Mutational analysis of a nanobody designed against a RelE/ParE family toxin

The target is a bacterial type II toxin-antitoxin system RelE/ParE family toxin.

Target sequence: MKYQVILSKAIRRHLNRLPGNVRNIARQQIISLSEQPRPGNAKELEGHPEHYRMWIMGKFRLVWYISEDEQSVDILYVGPKSPELYAYLGLSRTESDSR

Starting nanobody (binder) sequence, numbered sequentially: QVQLQESGGGLVQPGGSLRLSCAASGSIDDIVITGWYRQAPGKQRELVAAISLFRLLHYADSVKGRFTISRDNAKNTVYLQMNSLKPEDTAVYYCTAFDVEKLKVYWGQGTQVTVSS

Predicted structure:
């Protein structure tokens, strides 16, 4: 059936502040994750099982976490590529740039 | 601005336990991930554990099964329960938080954990 998509107040607020075309595409992708939480253009983050990301319009990222036990998709980040987020998660710059 | 106040560090024997606490205050509405880093002398800092408002996100392989991160949302406090401590866990432990609006990681002042016989 469907995964429950979870967005915090902070993520909802940040999503609403994105440029309108990015925001609209991100909303469509987020809805689609409820049906398919691992779409073909998604990549799992190295060293972080069940953490996924995709590109939106070349410069923006959507990052989410899948809980199979709870059948949920938690939206963790939406916005421009953030070296600070990637450094915080321990991802290498080469790995994040290639993906 | 965000202030992160750590507590709970100290000296403990191998096999012992400690519980670290981190209270967050200030402009915390855009904090979406919190966690713990550590840095041993002469080494690079490493992410130990991370948690969102809703669930566990990550443990470093070296601490899985021994450390537990948890959160009390009513107190805006994150905890790190450290069991079965080893000398290799000796480090300064830093509370950290990621702000999704400012794209910034906040750091606490650090608390020393020393595991020694």
């Amino acid at each position: 059936m469907k995964y429950q998509v979870i967005l915090s107040k902070a993520i909802r607020r940040h999503l609403n502040r994105l440029p309108g075309n990015v925001r609209n595409i991100a909303r469509q992708q987020i809805i689609s994750l409820s049906e398919q939480p691992r779409p073909g253009n998604a990549k799992e983050l190295e060293g972080h099982p069940e953490h996924y990301r995709m590109w939106i319009m070349g410069k923006f990222r959507l990052v989410w976490y899948i809980s199979e036990d709870e059948q949920s998709v938690d939206i963790l980040y939406v916005g421009p590529k953030s070296p600070e987020l990637y450094a915080y998660l321990g991802l290498s710059r080469t790995e994040s740039d290639s993906r | 601005q965000v202030q992160l106040q750590e507590s709970g560090g100290g000296l403990v024997q191998p096999g012992g336990s400690l519980r670290l606490s981190c209270a967050a205050s200030g402009s915390i509405d855009d904090i979406v991930i919190t966690g713990w880093y550590r840095q041993a002398p002469g080494k690079q800092r490493e992410l130990v554990a991370a948690i969102s408002l809703f669930r566990l996100l990550h443990y470093a392989d070296s601490v899985k099964g021994r450390f537990t991160i948890s959160r009390d949302n009513a107190k805006n406090t994150v905890y790190l329960q450290m069991n079965s401590l080893k000398p290799e866990d000796t480090a300064v432990y830093y509370c950290t938080a990621f702000d999704v609006e400012k794209l910034k990681v906040y750091w606490g002042q650090g608390t020393q954990v020393t595991v020694s016989s």

All structures and binding changes described here are computational predictions, not experimental observations.

The first step, I33N in CDR1 of the binder, is predicted to destabilize the complex. I33 rests against target Y88, and with asparagine in its place the binder cannot be positioned reliably. A small polar amide is probably a poor substitute for a branched hydrocarbon beside an aromatic ring. The starting design remains the baseline, the best design so far, on which each step is built.

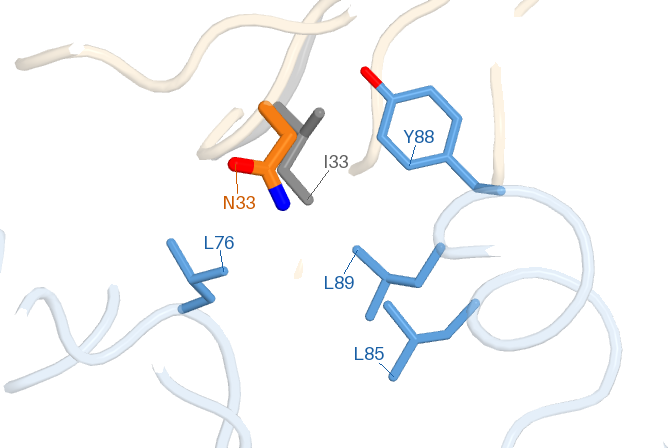
Binder mutation I33N, with the old side chain in gray, the new one in orange and target L76, L85, Y88 and L89 in blue. These views use one predicted model apiece and draw its polar contacts as dashes; only those that persist from model to model count as bonds in the text.

The CDR2 pair R55G+H58D is expected to reduce affinity and is not kept. Binder R55 forms salt bridges with target E70 and D74, hydrogen bonds to S72 and lies against Y65, while binder H58 touches target H48. The variant has no well-defined binding mode. Glycine cannot supply the arginine's charge or bulk, but the effects of the two mutations cannot be separated here.

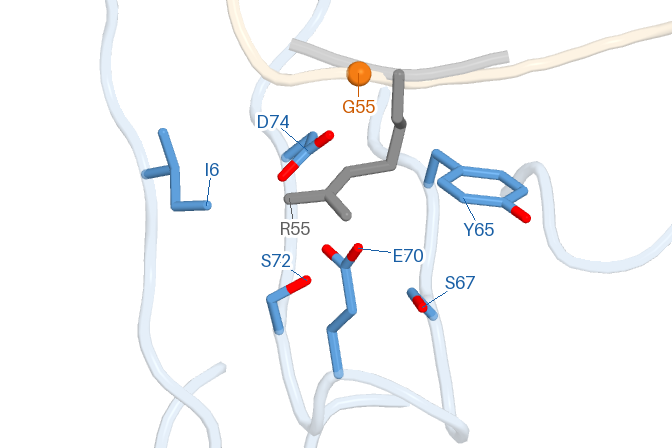
R55G, shown with target I6, Y65, S67, E70, S72 and D74.

D29E+F54L, in CDR1 and CDR2, is predicted to stabilize the complex greatly and becomes the baseline. The longer E29 keeps the backbone hydrogen bond to target R13 and adds a salt bridge with it. F54 lay against target I6 and S8, whereas L54 meets I6, D74 and L76, suggesting that leucine fits these strands better than a flat ring. Elsewhere, binder D30 gains a salt bridge with target R17, and binder L47 and L53 reach target Y88 and S8, although some contacts disappear, including the hydrogen bond from R55 to target S72. Neither mutation can be credited alone.

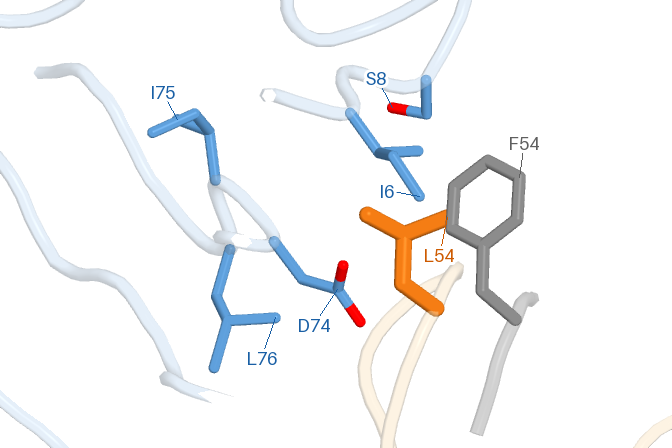
F54L, shown with target I6, S8, D74, I75 and L76.

With I31F in CDR1, affinity is expected to fall sharply, and the baseline stands. I31 only grazes target A10, and phenylalanine finds no lasting partner. Other contacts are rearranged: binder V32 reaches target L76, for example, while the salt bridge between binder D30 and target R17 is lost. The residue's own contacts do not explain so large an effect, which may arise through the shape of the loop.

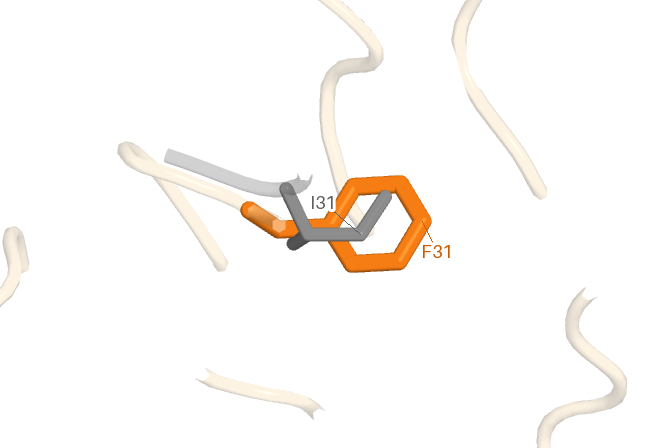
I31F, with the old binder superposed on the new pose and no target residue near enough to draw.

The next step, I31M+R55L, is predicted to destabilize the complex severely and is discarded. M31 makes no persistent contact with the target. In CDR2, L55 still touches target E70 and D74 and now meets I6, but it gives up the arginine's salt bridges and its contacts with Y65 and L76. Leaving two carboxylates beside a hydrocarbon is plausibly costly, although the mutation at position 31 may also contribute.

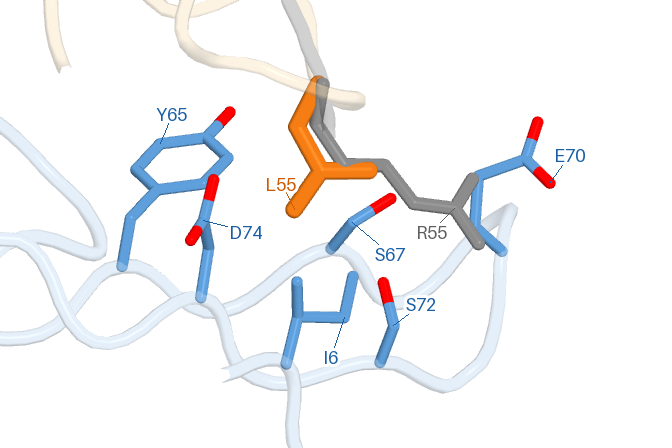
R55L near target I6, Y65, S67, E70, S72 and D74, with the old binder superposed on the new pose.

E29K+E101D, in CDR1 and CDR3, is expected to reduce affinity substantially, so neither mutation is retained. K29 preserves the backbone hydrogen bond to target R13 but replaces a salt bridge with a pairing of like charges. The shorter D101 keeps its salt bridge with target R17, yet no longer hydrogen bonds to H14. Binder D30 also loses its link to R17. Either mutation could weaken the hold on this basic helix.

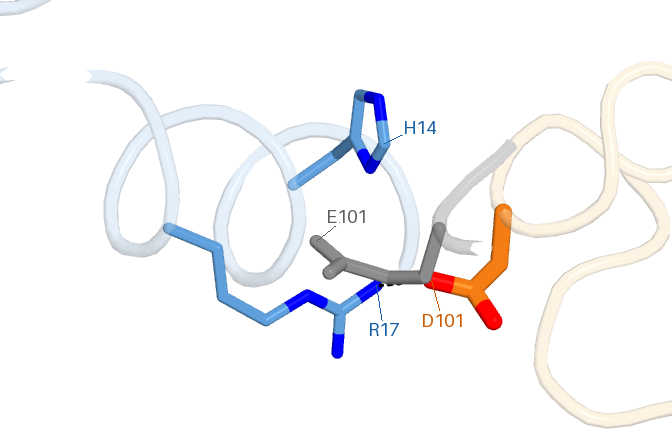
E101D, shown with target H14 and R17.

H58N in CDR2 is expected to enhance affinity and is carried forward into a new baseline. In the preceding design, H58 hydrogen bonds to target H48 and to the backbone of L89, and touches L89 and G90. N58 keeps the bond to H48, nestles against H48 and L89, and bonds to the backbone of Y88 instead of L89. The compact amide appears well sized to bridge these two parts of the target.

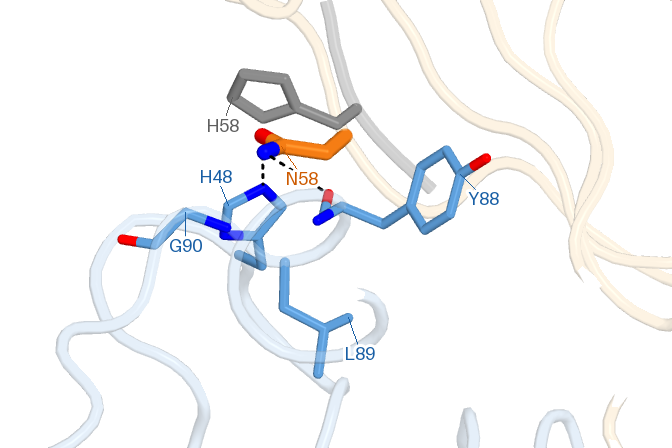
H58N, shown with target H48, Y88, L89 and G90.

On its own, R55G is predicted to destabilize the complex strongly, and it is rejected. Removing this CDR2 side chain eliminates the salt bridges with target E70 and D74 and the contacts with Y65 and L76, and no reliable pose remains. This step isolates position 55 and supports the inference that the acidic patch needs a long, positively charged partner. Glycine may also loosen the loop.

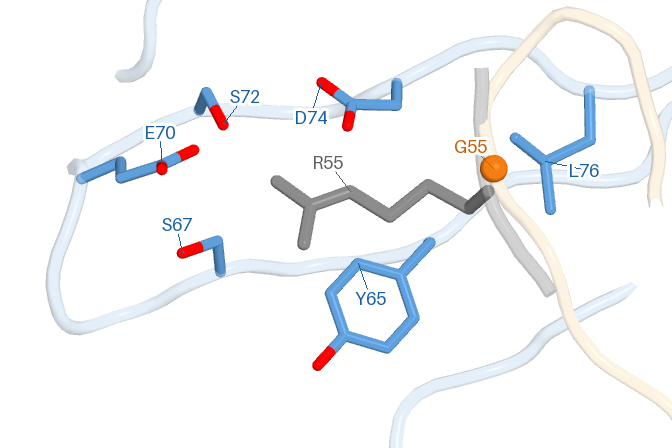
R55G near target Y65, S67, E70, S72, D74 and L76, with the variant superposed on the earlier design's pose.

A large loss of affinity is expected for D30V in CDR1, which leaves the baseline unchanged. Binder D30 pairs with both R13 and R17 of the target, and the valine variant cannot be placed with confidence. Valine offers neither charge nor hydrogen bond acceptors in its side chain, so the loss of these salt bridges is the likely cause.

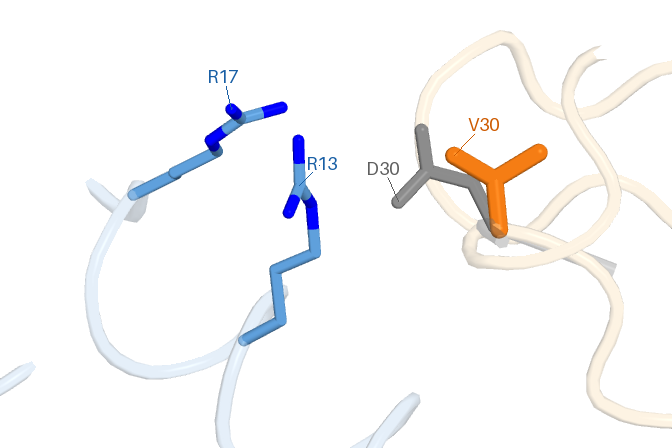
D30V, shown with target R13 and R17.

S52N in CDR2 is predicted to destabilize the complex markedly and is not adopted. The small S52 sits against target L76, whereas the asparagine variant has no dependable orientation on the target. There may be too little room here for a larger side chain, particularly a polar one facing leucine.

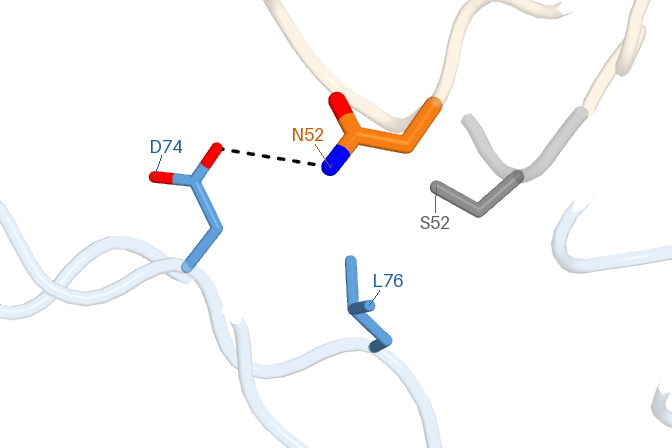
S52N, shown with target D74 and L76.

Combining CDR1 and CDR3 mutations, I33M+F98W is expected to reduce affinity greatly and is set aside. M33 keeps the contact with target Y88 and adds a backbone hydrogen bond to it and a contact with L89. W98 still meets target Y77 and Y88 but exchanges E84 for L85. Meanwhile, binder V32 loses target Y77, and binder L47 and A50 lose Y88. The new side chains may disturb the fit around these tyrosines despite the added contacts, though neither can be singled out.

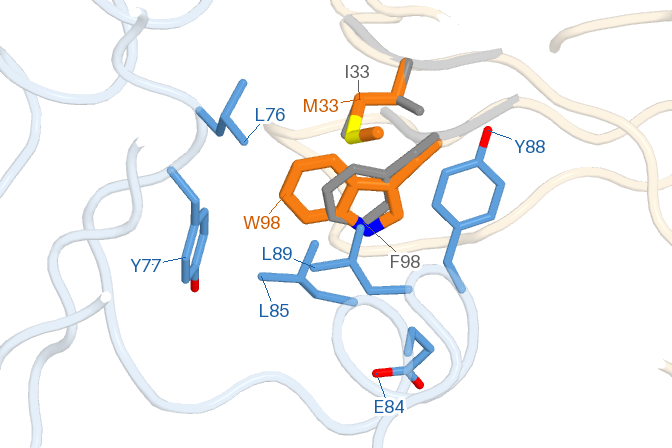
F98W+I33M near target L76, Y77, E84, L85, Y88 and L89, with the old binder superposed on the new pose.

For R55G+L57P, both in CDR2, the prediction is a much less stable complex, and the baseline is retained. Besides removing the salt bridges of R55, the step replaces L57, which touches target L76 and makes a backbone hydrogen bond to H48. The resulting pose is uncertain. Proline lacks a backbone NH and restricts the loop, but R55G is already very damaging alone, so the proline's share is unknown.

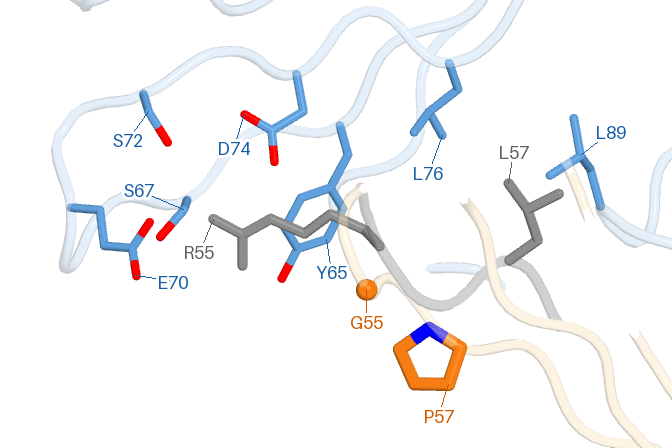
R55G+L57P, shown with target Y65, S67, E70, S72, D74, L76 and L89.

L53Y in CDR2 is predicted to destabilize the complex considerably and is dropped. Tyrosine touches target S8 just as leucine does, so it gains no new partner. Its binder neighbor L54, however, loses target L7 and S8, and binder V32 loses target Y77. The larger ring may push the adjacent part of CDR2 away from the target.

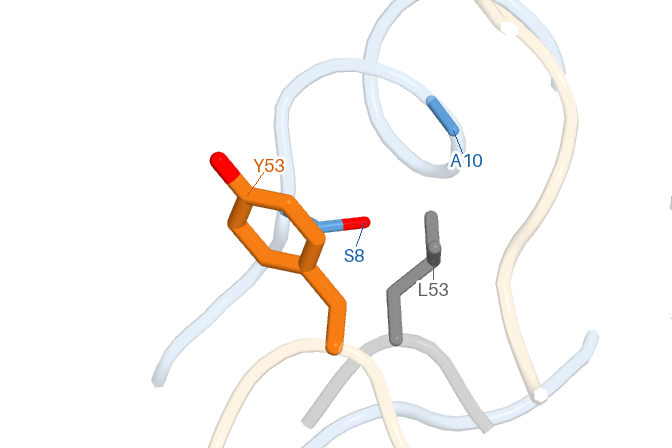
L53Y, shown with target S8 and A10.

Affinity is expected to drop steeply with I33Y in CDR1, and the mutation is not kept. Where I33 touches only target Y88, tyrosine also reaches L76 and H51 and hydrogen bonds to the latter. These contacts belong to a different binding pose, however, which suggests that the ring does not fit the original arrangement. Together with I33N, this points to a site sensitive to both size and polarity.

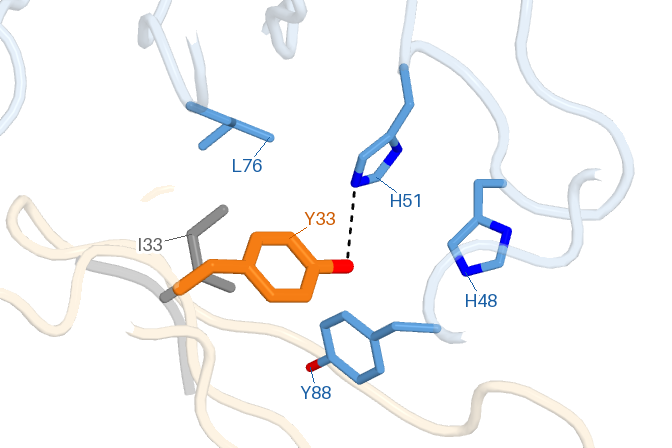
I33Y near target H48, H51, L76 and Y88, with the old binder superposed on the new pose.

The CDR3 mutation L103E is predicted to destabilize the complex greatly, so the baseline stays. L103 lies against target P80, while glutamate gives up that contact for a hydrogen bond to Y77. The binder shifts, and its V32 separates from target Y77, as do its L47 and A50 from Y88. The polar interaction apparently cannot make up for the lost nonpolar contact and the displacement.

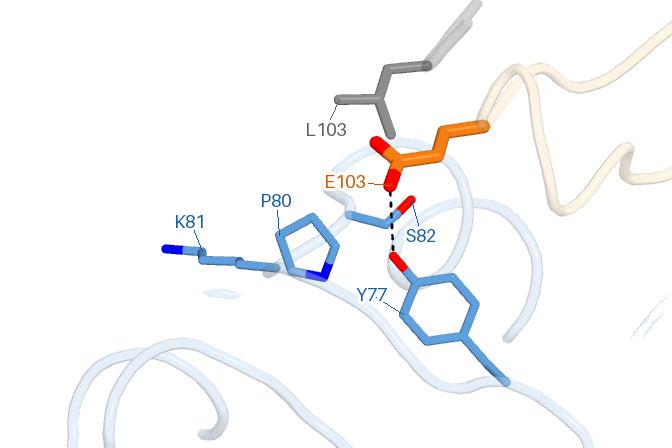
L103E, shown with target Y77, P80, K81 and S82.

I31T in CDR1 is expected to reduce affinity sharply and is discarded. Although I31 merely brushes target A10, the threonine variant yields no trustworthy pose. Interface contacts do not account for this. Since the phenylalanine and methionine variants also fare poorly, the latter alongside another mutation, isoleucine may serve to support CDR1 from within the binder.

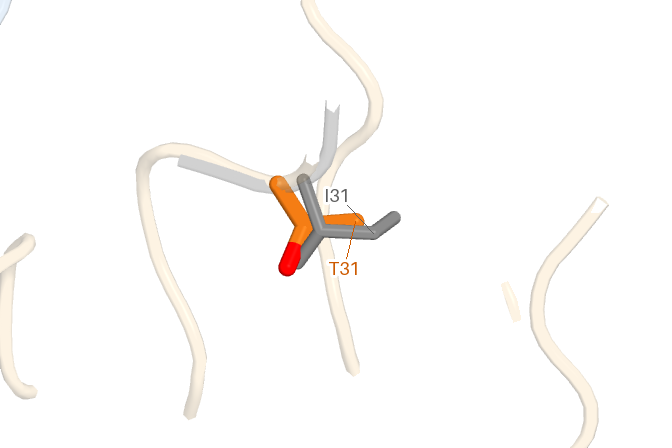
I31T, with the variant superposed on the earlier design's pose and no target residue near enough to draw.

N58Q in CDR2 is predicted to destabilize the complex substantially and is not carried forward. Glutamine still touches and hydrogen bonds to target H48, but loses the contact with L89 and the bond to the Y88 backbone. Binder L47 and A50 also part from target Y88. The amide group is the same, so the extra methylene probably puts it out of register with the target backbone.

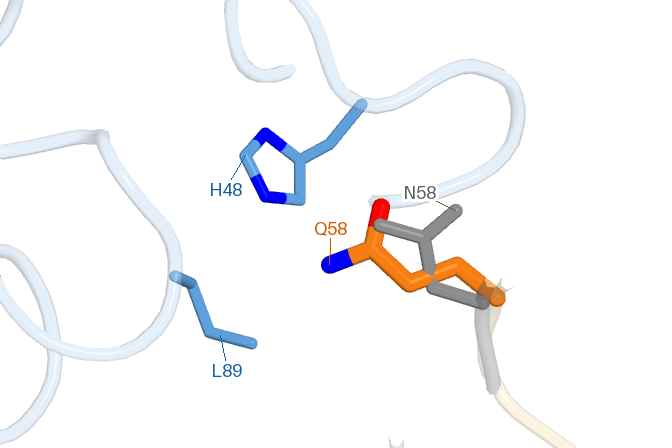
N58Q near target H48 and L89, with the old binder superposed on the new pose.

I33Y+S52F, in CDR1 and CDR2, is expected to give much lower affinity and is rejected. In the baseline, I33 meets target Y88 and S52 meets target L76. With aromatic rings at both positions, the binder has no clear placement. Crowding is a plausible cause, but I33Y is already strongly unfavorable alone, so this step says little about phenylalanine at position 52.

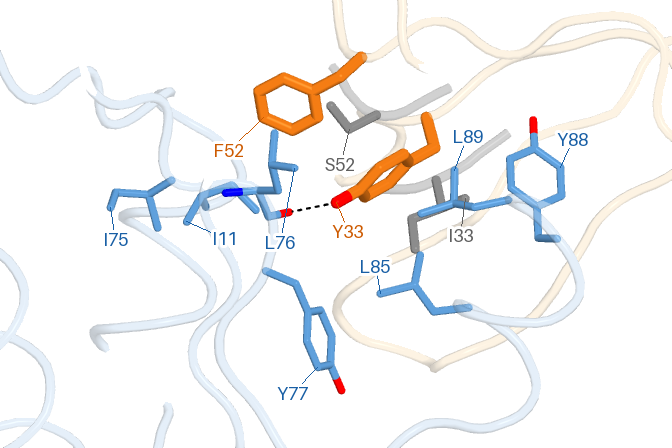
I33Y+S52F, shown with target I11, I75, L76, Y77, L85, Y88 and L89.

S52D+F98N, in CDR2 and CDR3, is predicted to destabilize the complex severely, leaving the baseline in place. The step introduces a charge at a position facing target L76 and removes the ring that lies against target Y77, E84 and Y88. No convincing pose emerges. Both mutations put polar groups against largely nonpolar surfaces, and either could be responsible.

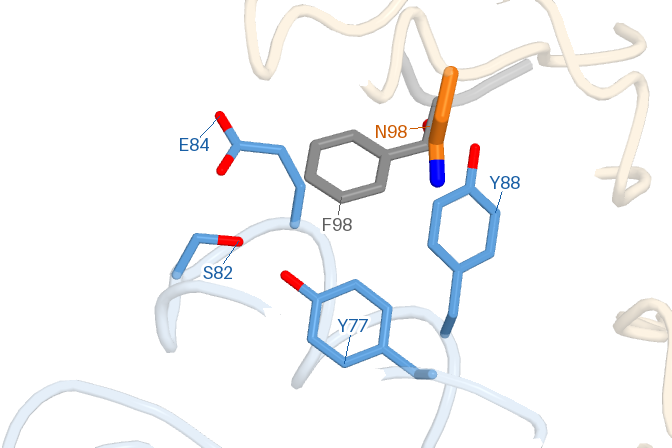
F98N near target Y77, S82, E84 and Y88, with the variant superposed on the earlier design's pose.

The best design overall carries D29E+F54L+H58N. It is expected to have far higher affinity than the starting nanobody, and its interface is modelled with confidence.

Final binder sequence: QVQLQESGGGLVQPGGSLRLSCAASGSIEDIVITGWYRQAPGKQRELVAAISLLRLLNYADSVKGRFTISRDNAKNTVYLQMNSLKPEDTAVYYCTAFDVEKLKVYWGQGTQVTVSS

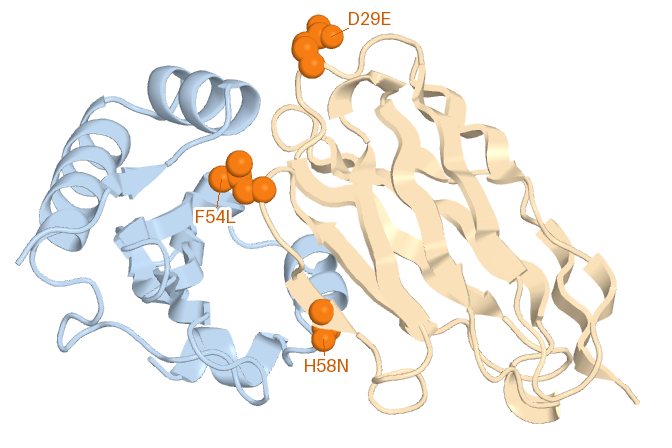
The final complex, with the target in pale blue, the binder in pale orange and the side chains that differ from the start as orange spheres.

For this target, the predictions favor a largely nonpolar center flanked by matched charges. Target Y88 is surrounded by binder I33, Y37, L47, A50 and F98 and hydrogen bonds to T96, while target Y77 meets binder V32, F98 and V100. The preferred side chains are a medium-sized aliphatic one at binder position 33, phenylalanine at 98 and leucine at 103, against target P80. Along the target's strands, the favored arrangement has a small serine at binder position 52 and leucines at 53, 54 and 57. Asparagine is the best residue tried at 58, where it links target H48 to the Y88 backbone.

At the flanks, the predictions favor acidic binder residues facing target R13, H14 and R17, chiefly D30 and E101, and binder R55 facing target E70 and D74. E29 is also retained, although it arrived together with L54 and its salt bridge is not a steady feature of the final model. The changes to avoid are removing these charges, adding bulk at binder positions 33, 52, 53 or 58, putting polar groups in place of the nonpolar contacts, and replacing I31 despite its minimal contact with the target. New contacts are not predicted to help when they come at the cost of the fit around target Y77 and Y88.